Q: The target is Immunity protein 26, from Bacteroidota.

Target sequence: MSAFNIFRKKEGKPLPPAYQVGQEWNYHTRPGEENSTLKILKIETYKEYGTIVHIAFSGVCIKNPKYPNGVLEEVLHLPVAEDALRNSTTTLKNDRVSLPNYELGYVRWKAAFDEQQAGHFGIPLREAIQWLEDGTYEVK

Starting minibinder: SEEEIAADPELIERFKRLIRRIFRALTELGEVDPREAAHIALLAFGMILLYPNPKDREAQIRSHENQVAELERRLAEQ

This is the structural model for those sequences.
């Protein structure tokens, strides 16, 4: 009898929820970012807004001449609606990874959010990345 | 409403200009690195999307425009 079968019988617990802190997911990316992944940083539930999931991206290629080498390859923090995340993720890549140092971004967001000066994204995540690129890009 | 936001190209262009001004001012002042500046600009953009009520949205846009104008004044004095 395999250790998996014995362990499952003795636990009697339901399967874990779809998203958990520390997971790394594949998602529907922009063209050229097919190896990009996202990580689940924090999950918070609010009465007014439902579940907000804080994520990070690795392996993006956000173009701007102000970045080192002209590209930003990571986004360390983005607050998203759970539905936007579900519509964007594809397959679980890893069930536990180390997390980037996102806490300054989270604290900045939380301070603004509590004062009703920041929100979260409800659009497809590759579109949020595209808006960041388009909104910040500048040609001198 | 969501439909009003999606159908208003002038509002969309005002948002893009605001985000660009925030990012430019922060990076040129040099007080935060460009990744932090991008995050600050992105949070302002996400906030505006959350407020479909036109009067609340206008107040928030103006609040951010005033904040970036102050950053731009500091930059000009540099």
């Amino acid at each position: 009898m395999s250790a998996f079968n014995i362990f499952r019988k003795k636990e009697g617990k339901p399967l874990p929820p779809a998203y958990q802190v520390g997971q790394e997911w594949n998602y529907h990316t922009r063209p050229g970012e097919e190896n990009s992944t996202l990580k689940i940083l924090k999950i918070e539930t609010y009465k007014e807004y439902g579940t907000i999931v804080h994520i990070a991206f690795s392996g993006v290629c956000i173009k701007n001449p102000k970045y080192p080498n002209g590209v930003l390859e990571e986004v360390l923090h983005l607050p998203v609606a759970e539905d936007a995340l579900r519509n964007s993720t594809t397959t679980l890549k890893n069930d536990r990874v180390s997390l980037p140092n996102y806490e300054l971004g989270y604290v900045r967001w939380k301070a603004a959010f509590d004062e009703q000066q920041a929100g979260h994204f409800g659009i497809p995540l590759r579109e949020a990345i595209q808006w960041l690129e388009d909104g910040t890009y500048e040609v001198k | 409403s969501e439909e009003e936001i999606a159908a208003d190209p002038e509002l969309i262009e005002r948002f893009k200009r605001l985000i660009r001004r925030i990012f430019r001012a922060l990076t040129e002042l040099g007080e935060v690195d460009p990744r932090e500046a991008a995050h600050i600009a992105l949070l302002a953009f996400g906030m505006i999307l959350l407020y479909p009520n036109p009067k609340d949205r206008e107040a928030q846009i103006r609040s951010h425009e005033n904040q970036v104008a102050e950053l731009e004044r500091r930059l000009a004095e540099q």

A: Every structure and binding effect here is predicted, not measured.

Q: What does the binder edit Glu36Phe/Phe45Trp do?

A: Computed binding goes down sharply, so the start remains the current lead. Originally, Phe45 rests against target Phe121 and Trp131, while Glu36 grazes target Leu104 and Arg108. The variant has no reliable placement; tryptophan may be too bulky, but neither edit is isolated.

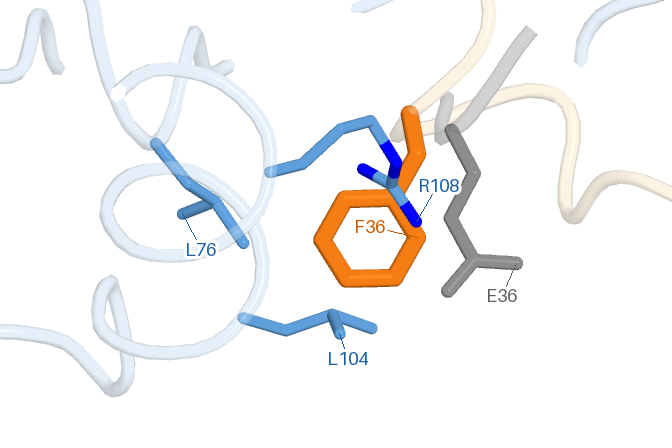
Glu36Phe is overlaid on the earlier pose near target Leu104 and Arg108, with the old side chain gray, the new orange and target residues blue. Only one of the repeated predictions is pictured each time, with dashes for its possible hydrogen bonds; the discussion ignores those that don't recur across predictions.

Q: And Ala6Leu/Leu50Arg?

A: This pair is predicted to bind better and becomes the current lead. In the first helix, Leu6 reaches target Trp131, where alanine has no steady contact, which may explain the gain. Arg50 only brushes target Gly119, giving up leucine's packing with target Tyr49 and His120. Elsewhere, binder Glu2 gains a hydrogen bond to the target's Gly122 backbone, and binder Arg24 loses its salt bridge to target Glu138.

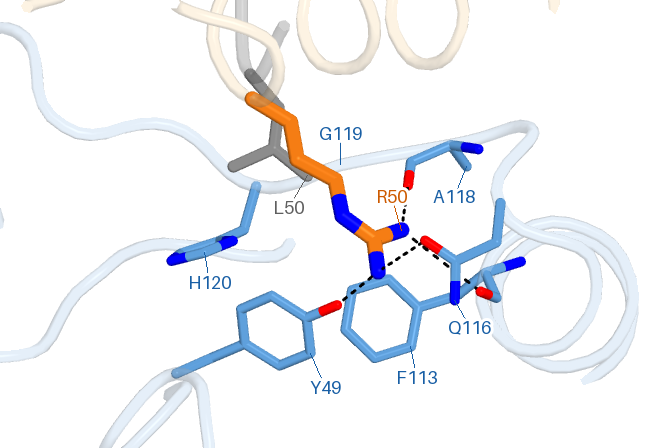
Leu50Arg is shown near target Tyr49, Gly119 and His120.

Q: What about Phe23Pro/Gly46Phe?

A: Predicted affinity is far lower, with no dependable pose. In the current lead, Phe23 lies against target Asn64, Lys66, Tyr67 and Thr136, and Gly46 skims target residues 119 to 121. Proline may disrupt the second helix, and phenylalanine may crowd that target loop.

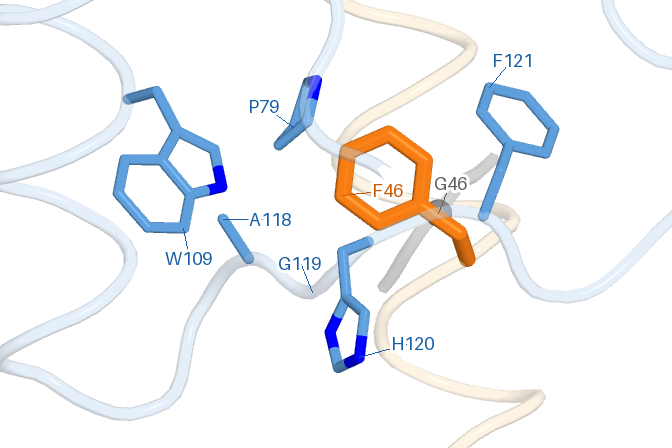
Gly46Phe appears beside target Gly119, His120 and Phe121.

Q: How does Met47Glu/Arg50Tyr fare?

A: It is expected to hurt. On the third helix, Glu47 keeps methionine's contacts with target Gln117 and Ala118 and adds Gly119, while Tyr50 meets target Tyr49 and His120 instead of grazing Gly119. These contacts don't explain the decline.

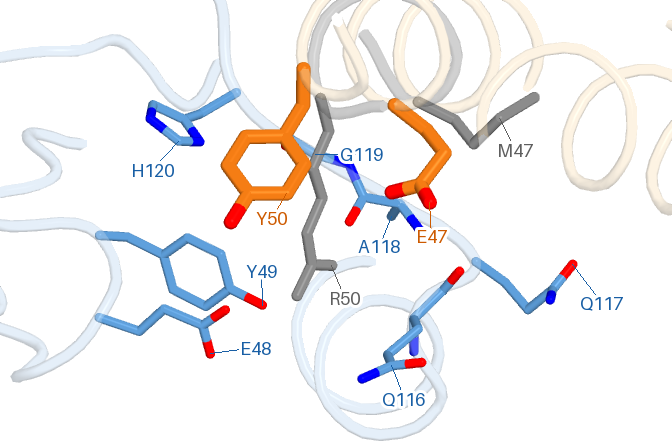
Met47Glu/Arg50Tyr is drawn with target Tyr49, Gln117 and His120.

Q: And Glu36Leu/Phe45Ser?

A: It is predicted to bind far worse and cannot be placed confidently. In the current lead, Glu36 forms a salt bridge with target Arg108, which leucine cannot make. Serine removes the ring lying against target Phe121 and Trp131. Either loss could matter.

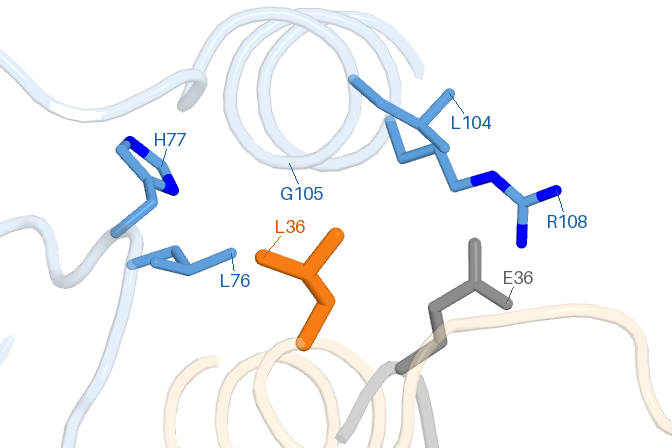
Glu36Leu is shown near target Leu104 and Arg108.

Q: What happens with Leu49Tyr?

A: Computed binding is about unchanged, so leucine stays. Both side chains touch target Phe121 and Ile123. Binder Gln60 gains contact with target Gln116, while binder Glu2 loses its hydrogen bond to target Gly122.

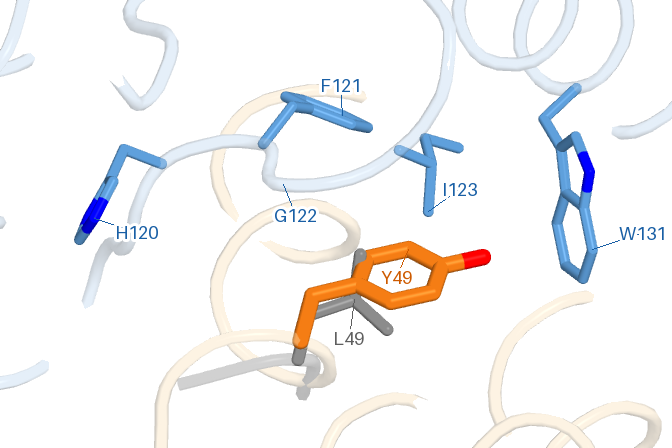
Leu49Tyr appears beside target Phe121 and Ile123.

Q: What about Arg20Ile/Phe23Tyr?

A: It is far inferior by the score, and its pose is uncertain. Arg20 hydrogen-bonds to the backbone of target Asp134, which isoleucine's side chain cannot do. Tyrosine adds a hydroxyl to the ring beside target Asn64 and Thr136. This trial cannot separate their effects.

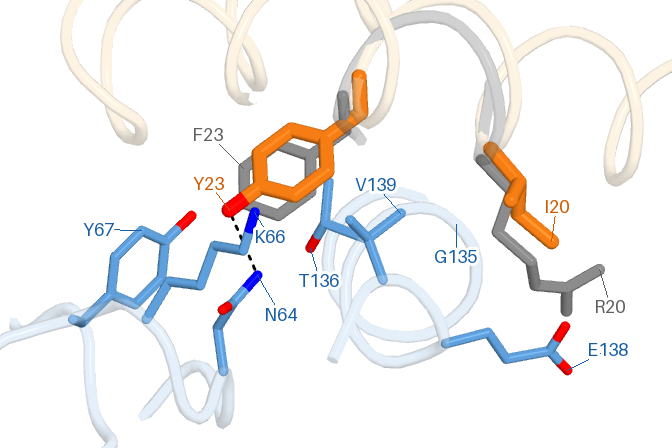
Arg20Ile/Phe23Tyr is drawn with target Asn64, Gly135 and Thr136.

Q: And Gly46Lys?

A: Computed binding goes down steeply, leaving no credible pose. Glycine sits just off target Gly119, His120 and Phe121, probably with no room for a large side chain. That also fits the trial containing Gly46Phe.

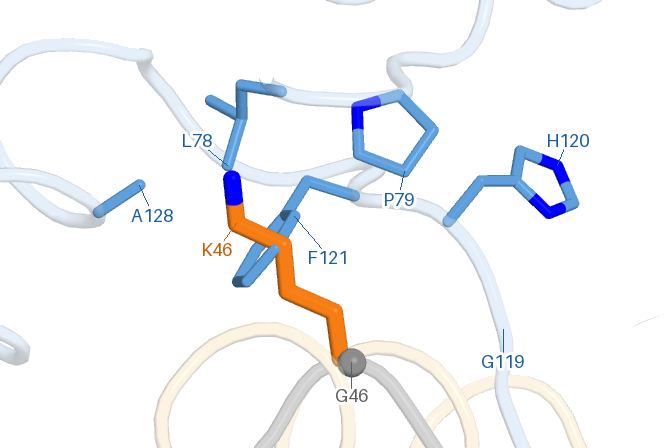
Gly46Lys is overlaid on the earlier pose near target Gly119, His120 and Phe121.

Q: What does Phe23Tyr do alone?

A: Predicted affinity is much lower, again without a reliable placement. The site formed by target Asn64, Lys66, Tyr67 and Thr136 apparently suits phenylalanine but cannot accommodate the added hydroxyl. This edit could account for the earlier paired result, leaving Arg20Ile's effect unknown.

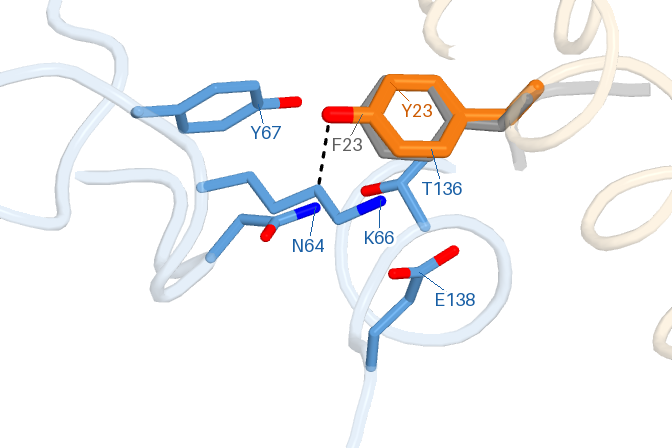
Phe23Tyr is shown among target Asn64, Lys66, Tyr67 and Thr136.

Q: How does Ile19Met fare?

A: Computed binding goes up greatly, making this the current lead. On the second helix, isoleucine touches target Gly135; methionine keeps that contact and also reaches target Trp131. Its longer, flexible chain probably fits better against the broad aromatic ring.

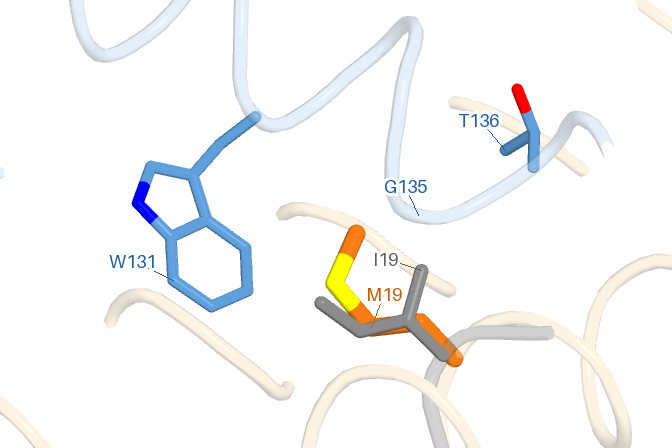
Ile19Met appears beside target Trp131 and Gly135.

Q: And Met47Lys?

A: Predicted affinity stays about level, and methionine remains. Lysine retains contact with target Gln117 and Ala118, adds Gln116 and Gly119, and hydrogen-bonds to the Gln116 backbone. Binder Phe15 also meets target Trp131, yet these additions bring no clear benefit.

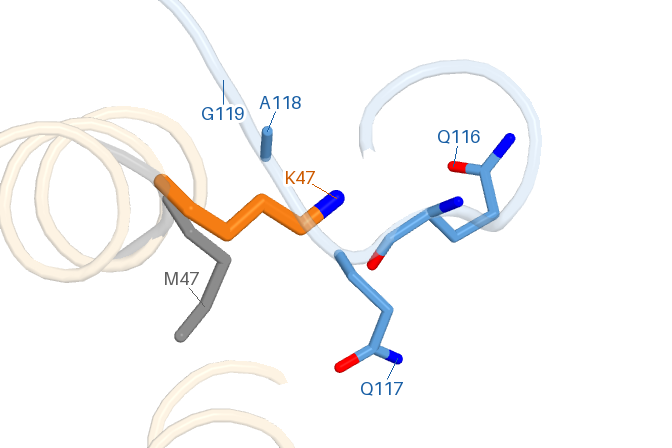
Met47Lys is drawn with target Gln116, Gln117, Ala118 and Gly119.

Q: What about Ile12Arg?

A: It is expected to help and is carried forward. Both residues lie against target Trp131, but arginine's charged group may interact favorably with the ring. Meanwhile, binder Phe15 gains contact with that tryptophan, and binder Phe23 loses contact with target Tyr67.

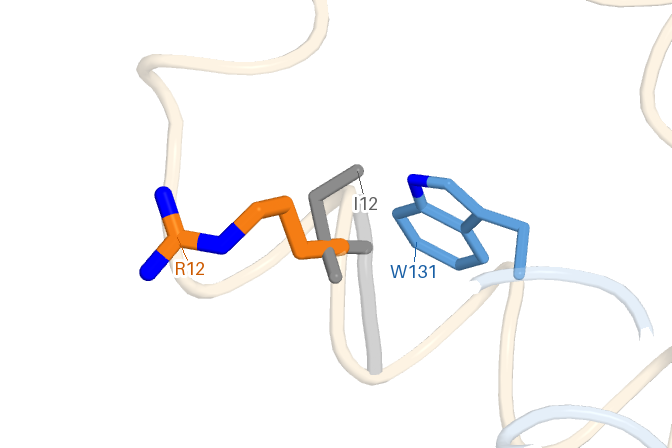
Ile12Arg is shown beside target Trp131.

Q: What happens with Pro34Gly/Leu42Arg?

A: It is predicted to bind much worse, with no trustworthy pose. In the current lead, Pro34 touches target Lys66 and Tyr67, and Leu42 nestles among target Leu78, Phe121 and Leu132. Burying a charge there is probably costly, though glycine may also loosen the third helix.

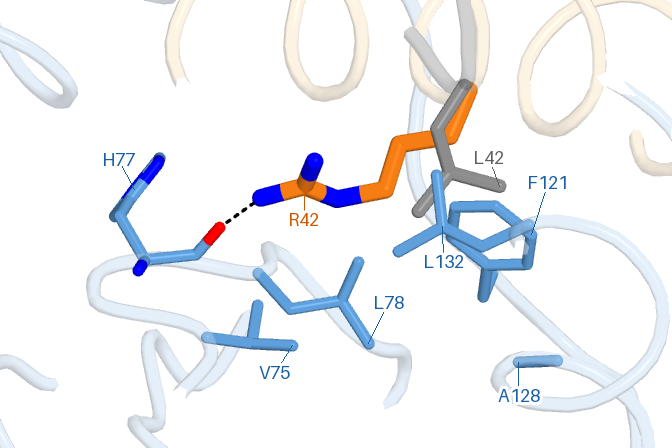
Leu42Arg appears among target Leu78, Phe121 and Leu132.

Q: And Arg24Trp/Thr27Glu?

A: The pair is inferior by the score. Arg24 only grazes target Lys66 in the current lead, whereas Trp24 leans on target Glu138. Glu27 still touches target Lys66 but lacks threonine's hydrogen bond to it. Binder Arg50 also loses a hydrogen bond to the target's Ala118 backbone. Those losses may outweigh the new packing.

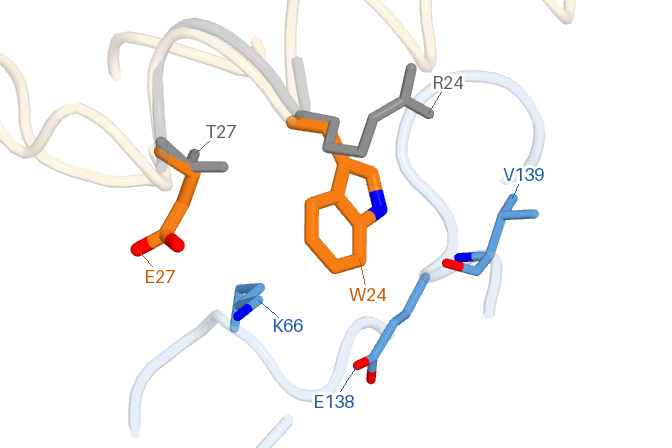
Arg24Trp/Thr27Glu is drawn with target Lys66 and Glu138.

Q: How does Arg12Val/Arg35Asn fare?

A: Computed binding goes down. Val12 still touches target Trp131, while Asn35 keeps target Leu72 but loses Leu76. Binder His39 gains a hydrogen bond to target Arg108, and binder Leu49 loses contact with target Phe121. The shorter side chains may cover the surface less well, though neither is tested alone.

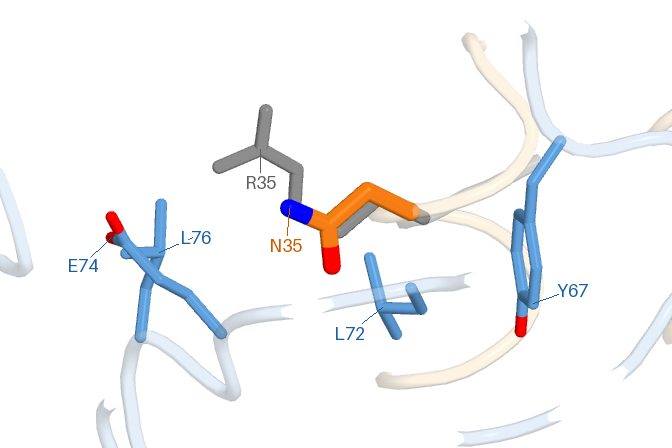
Arg35Asn is shown near target Leu72 and Leu76.

Q: What about Leu42Tyr/Arg50Lys?

A: Predicted affinity is lower. Tyr42 keeps leucine's partners, target Leu78, Phe121 and Leu132. Arg50 in the current lead hydrogen-bonds to target Tyr49 and the Ala118 backbone and touches Phe113 and Gly119; Lys50 meets only target His120. Binder Leu43 and Met47 gain some packing. A poorer fit for tyrosine or the lost arginine contacts could be responsible.

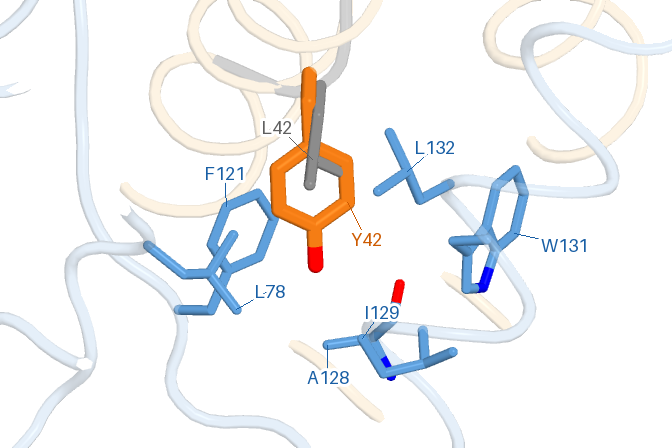
Leu42Tyr appears among target Leu78, Phe121 and Leu132.

Q: And Glu2Gln/Met47Gly?

A: It is superior by the score and becomes the current lead. Gln2 keeps the hydrogen bond to the target's Gly122 backbone, adds one to the His120 backbone, and shifts its packing from target Gly122 and Ile123 to Phe121. Gly47 gives up most of methionine's contact with target Gln117 and Ala118, while binder Gln60 settles against that Gln117. An amide that both donates and accepts hydrogen bonds may suit position 2, but either edit could supply the gain.

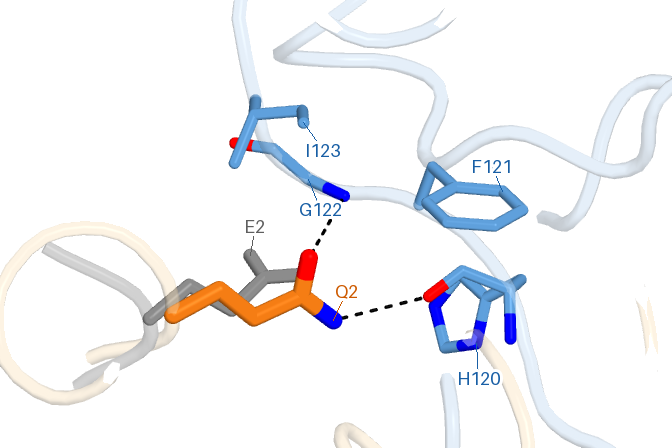
Glu2Gln is drawn with target His120, Phe121 and Gly122.

Q: What does Arg50Asp do?

A: Computed binding holds about steady, so arginine stays. Arg50 hydrogen-bonds to target Tyr49 and Gln116 and the backbones of Phe113 and Ala118. Aspartate instead bonds to target His120, through both side chain and backbone, and still touches Gly119. Binder Lys16, Leu43 and Gln60 lose some packing. Tolerance of a reversed charge suggests that arginine's network is replaceable.

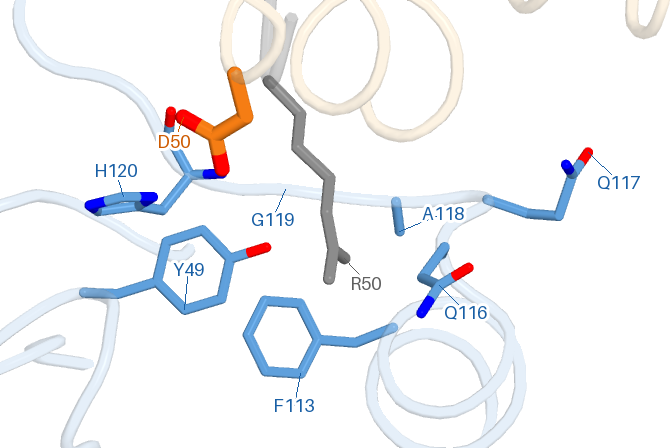
Arg50Asp is shown near target Tyr49, Gln116 and His120.

Q: Which design ranks highest overall?

A: The one carrying Glu2Gln/Ala6Leu/Ile12Arg/Ile19Met/Met47Gly/Leu50Arg. It is predicted to bind far better than the start, with a confidently modelled interface.

Its sequence: SQEEILADPELRERFKRLMRRIFRALTELGEVDPREAAHIALLAFGGILRYPNPKDREAQIRSHENQVAELERRLAEQ

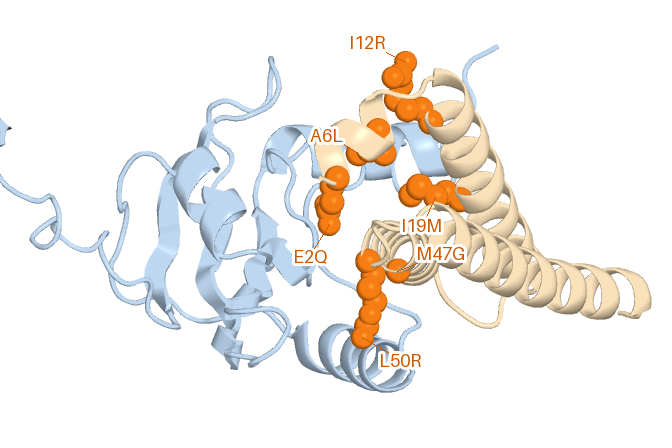
The whole final complex shows the target in pale blue and the binder in pale orange, with side chains that differ from the start as orange spheres.

Q: What does this target want from a binder?

A: The predictions favor surrounding target Trp131 with long or hydrophobic side chains. Binder Met19 and Arg12 have support from single edits, while Leu6, Phe15, Lys16 and Phe45 complete the cluster. They also favor keeping binder Phe23 against the target loop around Asn64, and Gly46 beside target residues 119 to 121.

With evidence only from paired edits, they favor binder Leu42 and Phe45 on the hydrophobic patch around target Phe121, Gln2 for bonding to the target backbone, Thr27 for target Lys66, and acidic Glu36 opposite target Arg108. Binder positions 47, 49 and 50 each tolerate some change.

The clearest things to avoid are a hydroxyl on the ring at binder position 23 and a large side chain at 46. Charge or extra bulk at 42, and tryptophan or serine at 45, are also suspect. Extra contacts alone do not guarantee higher predicted affinity.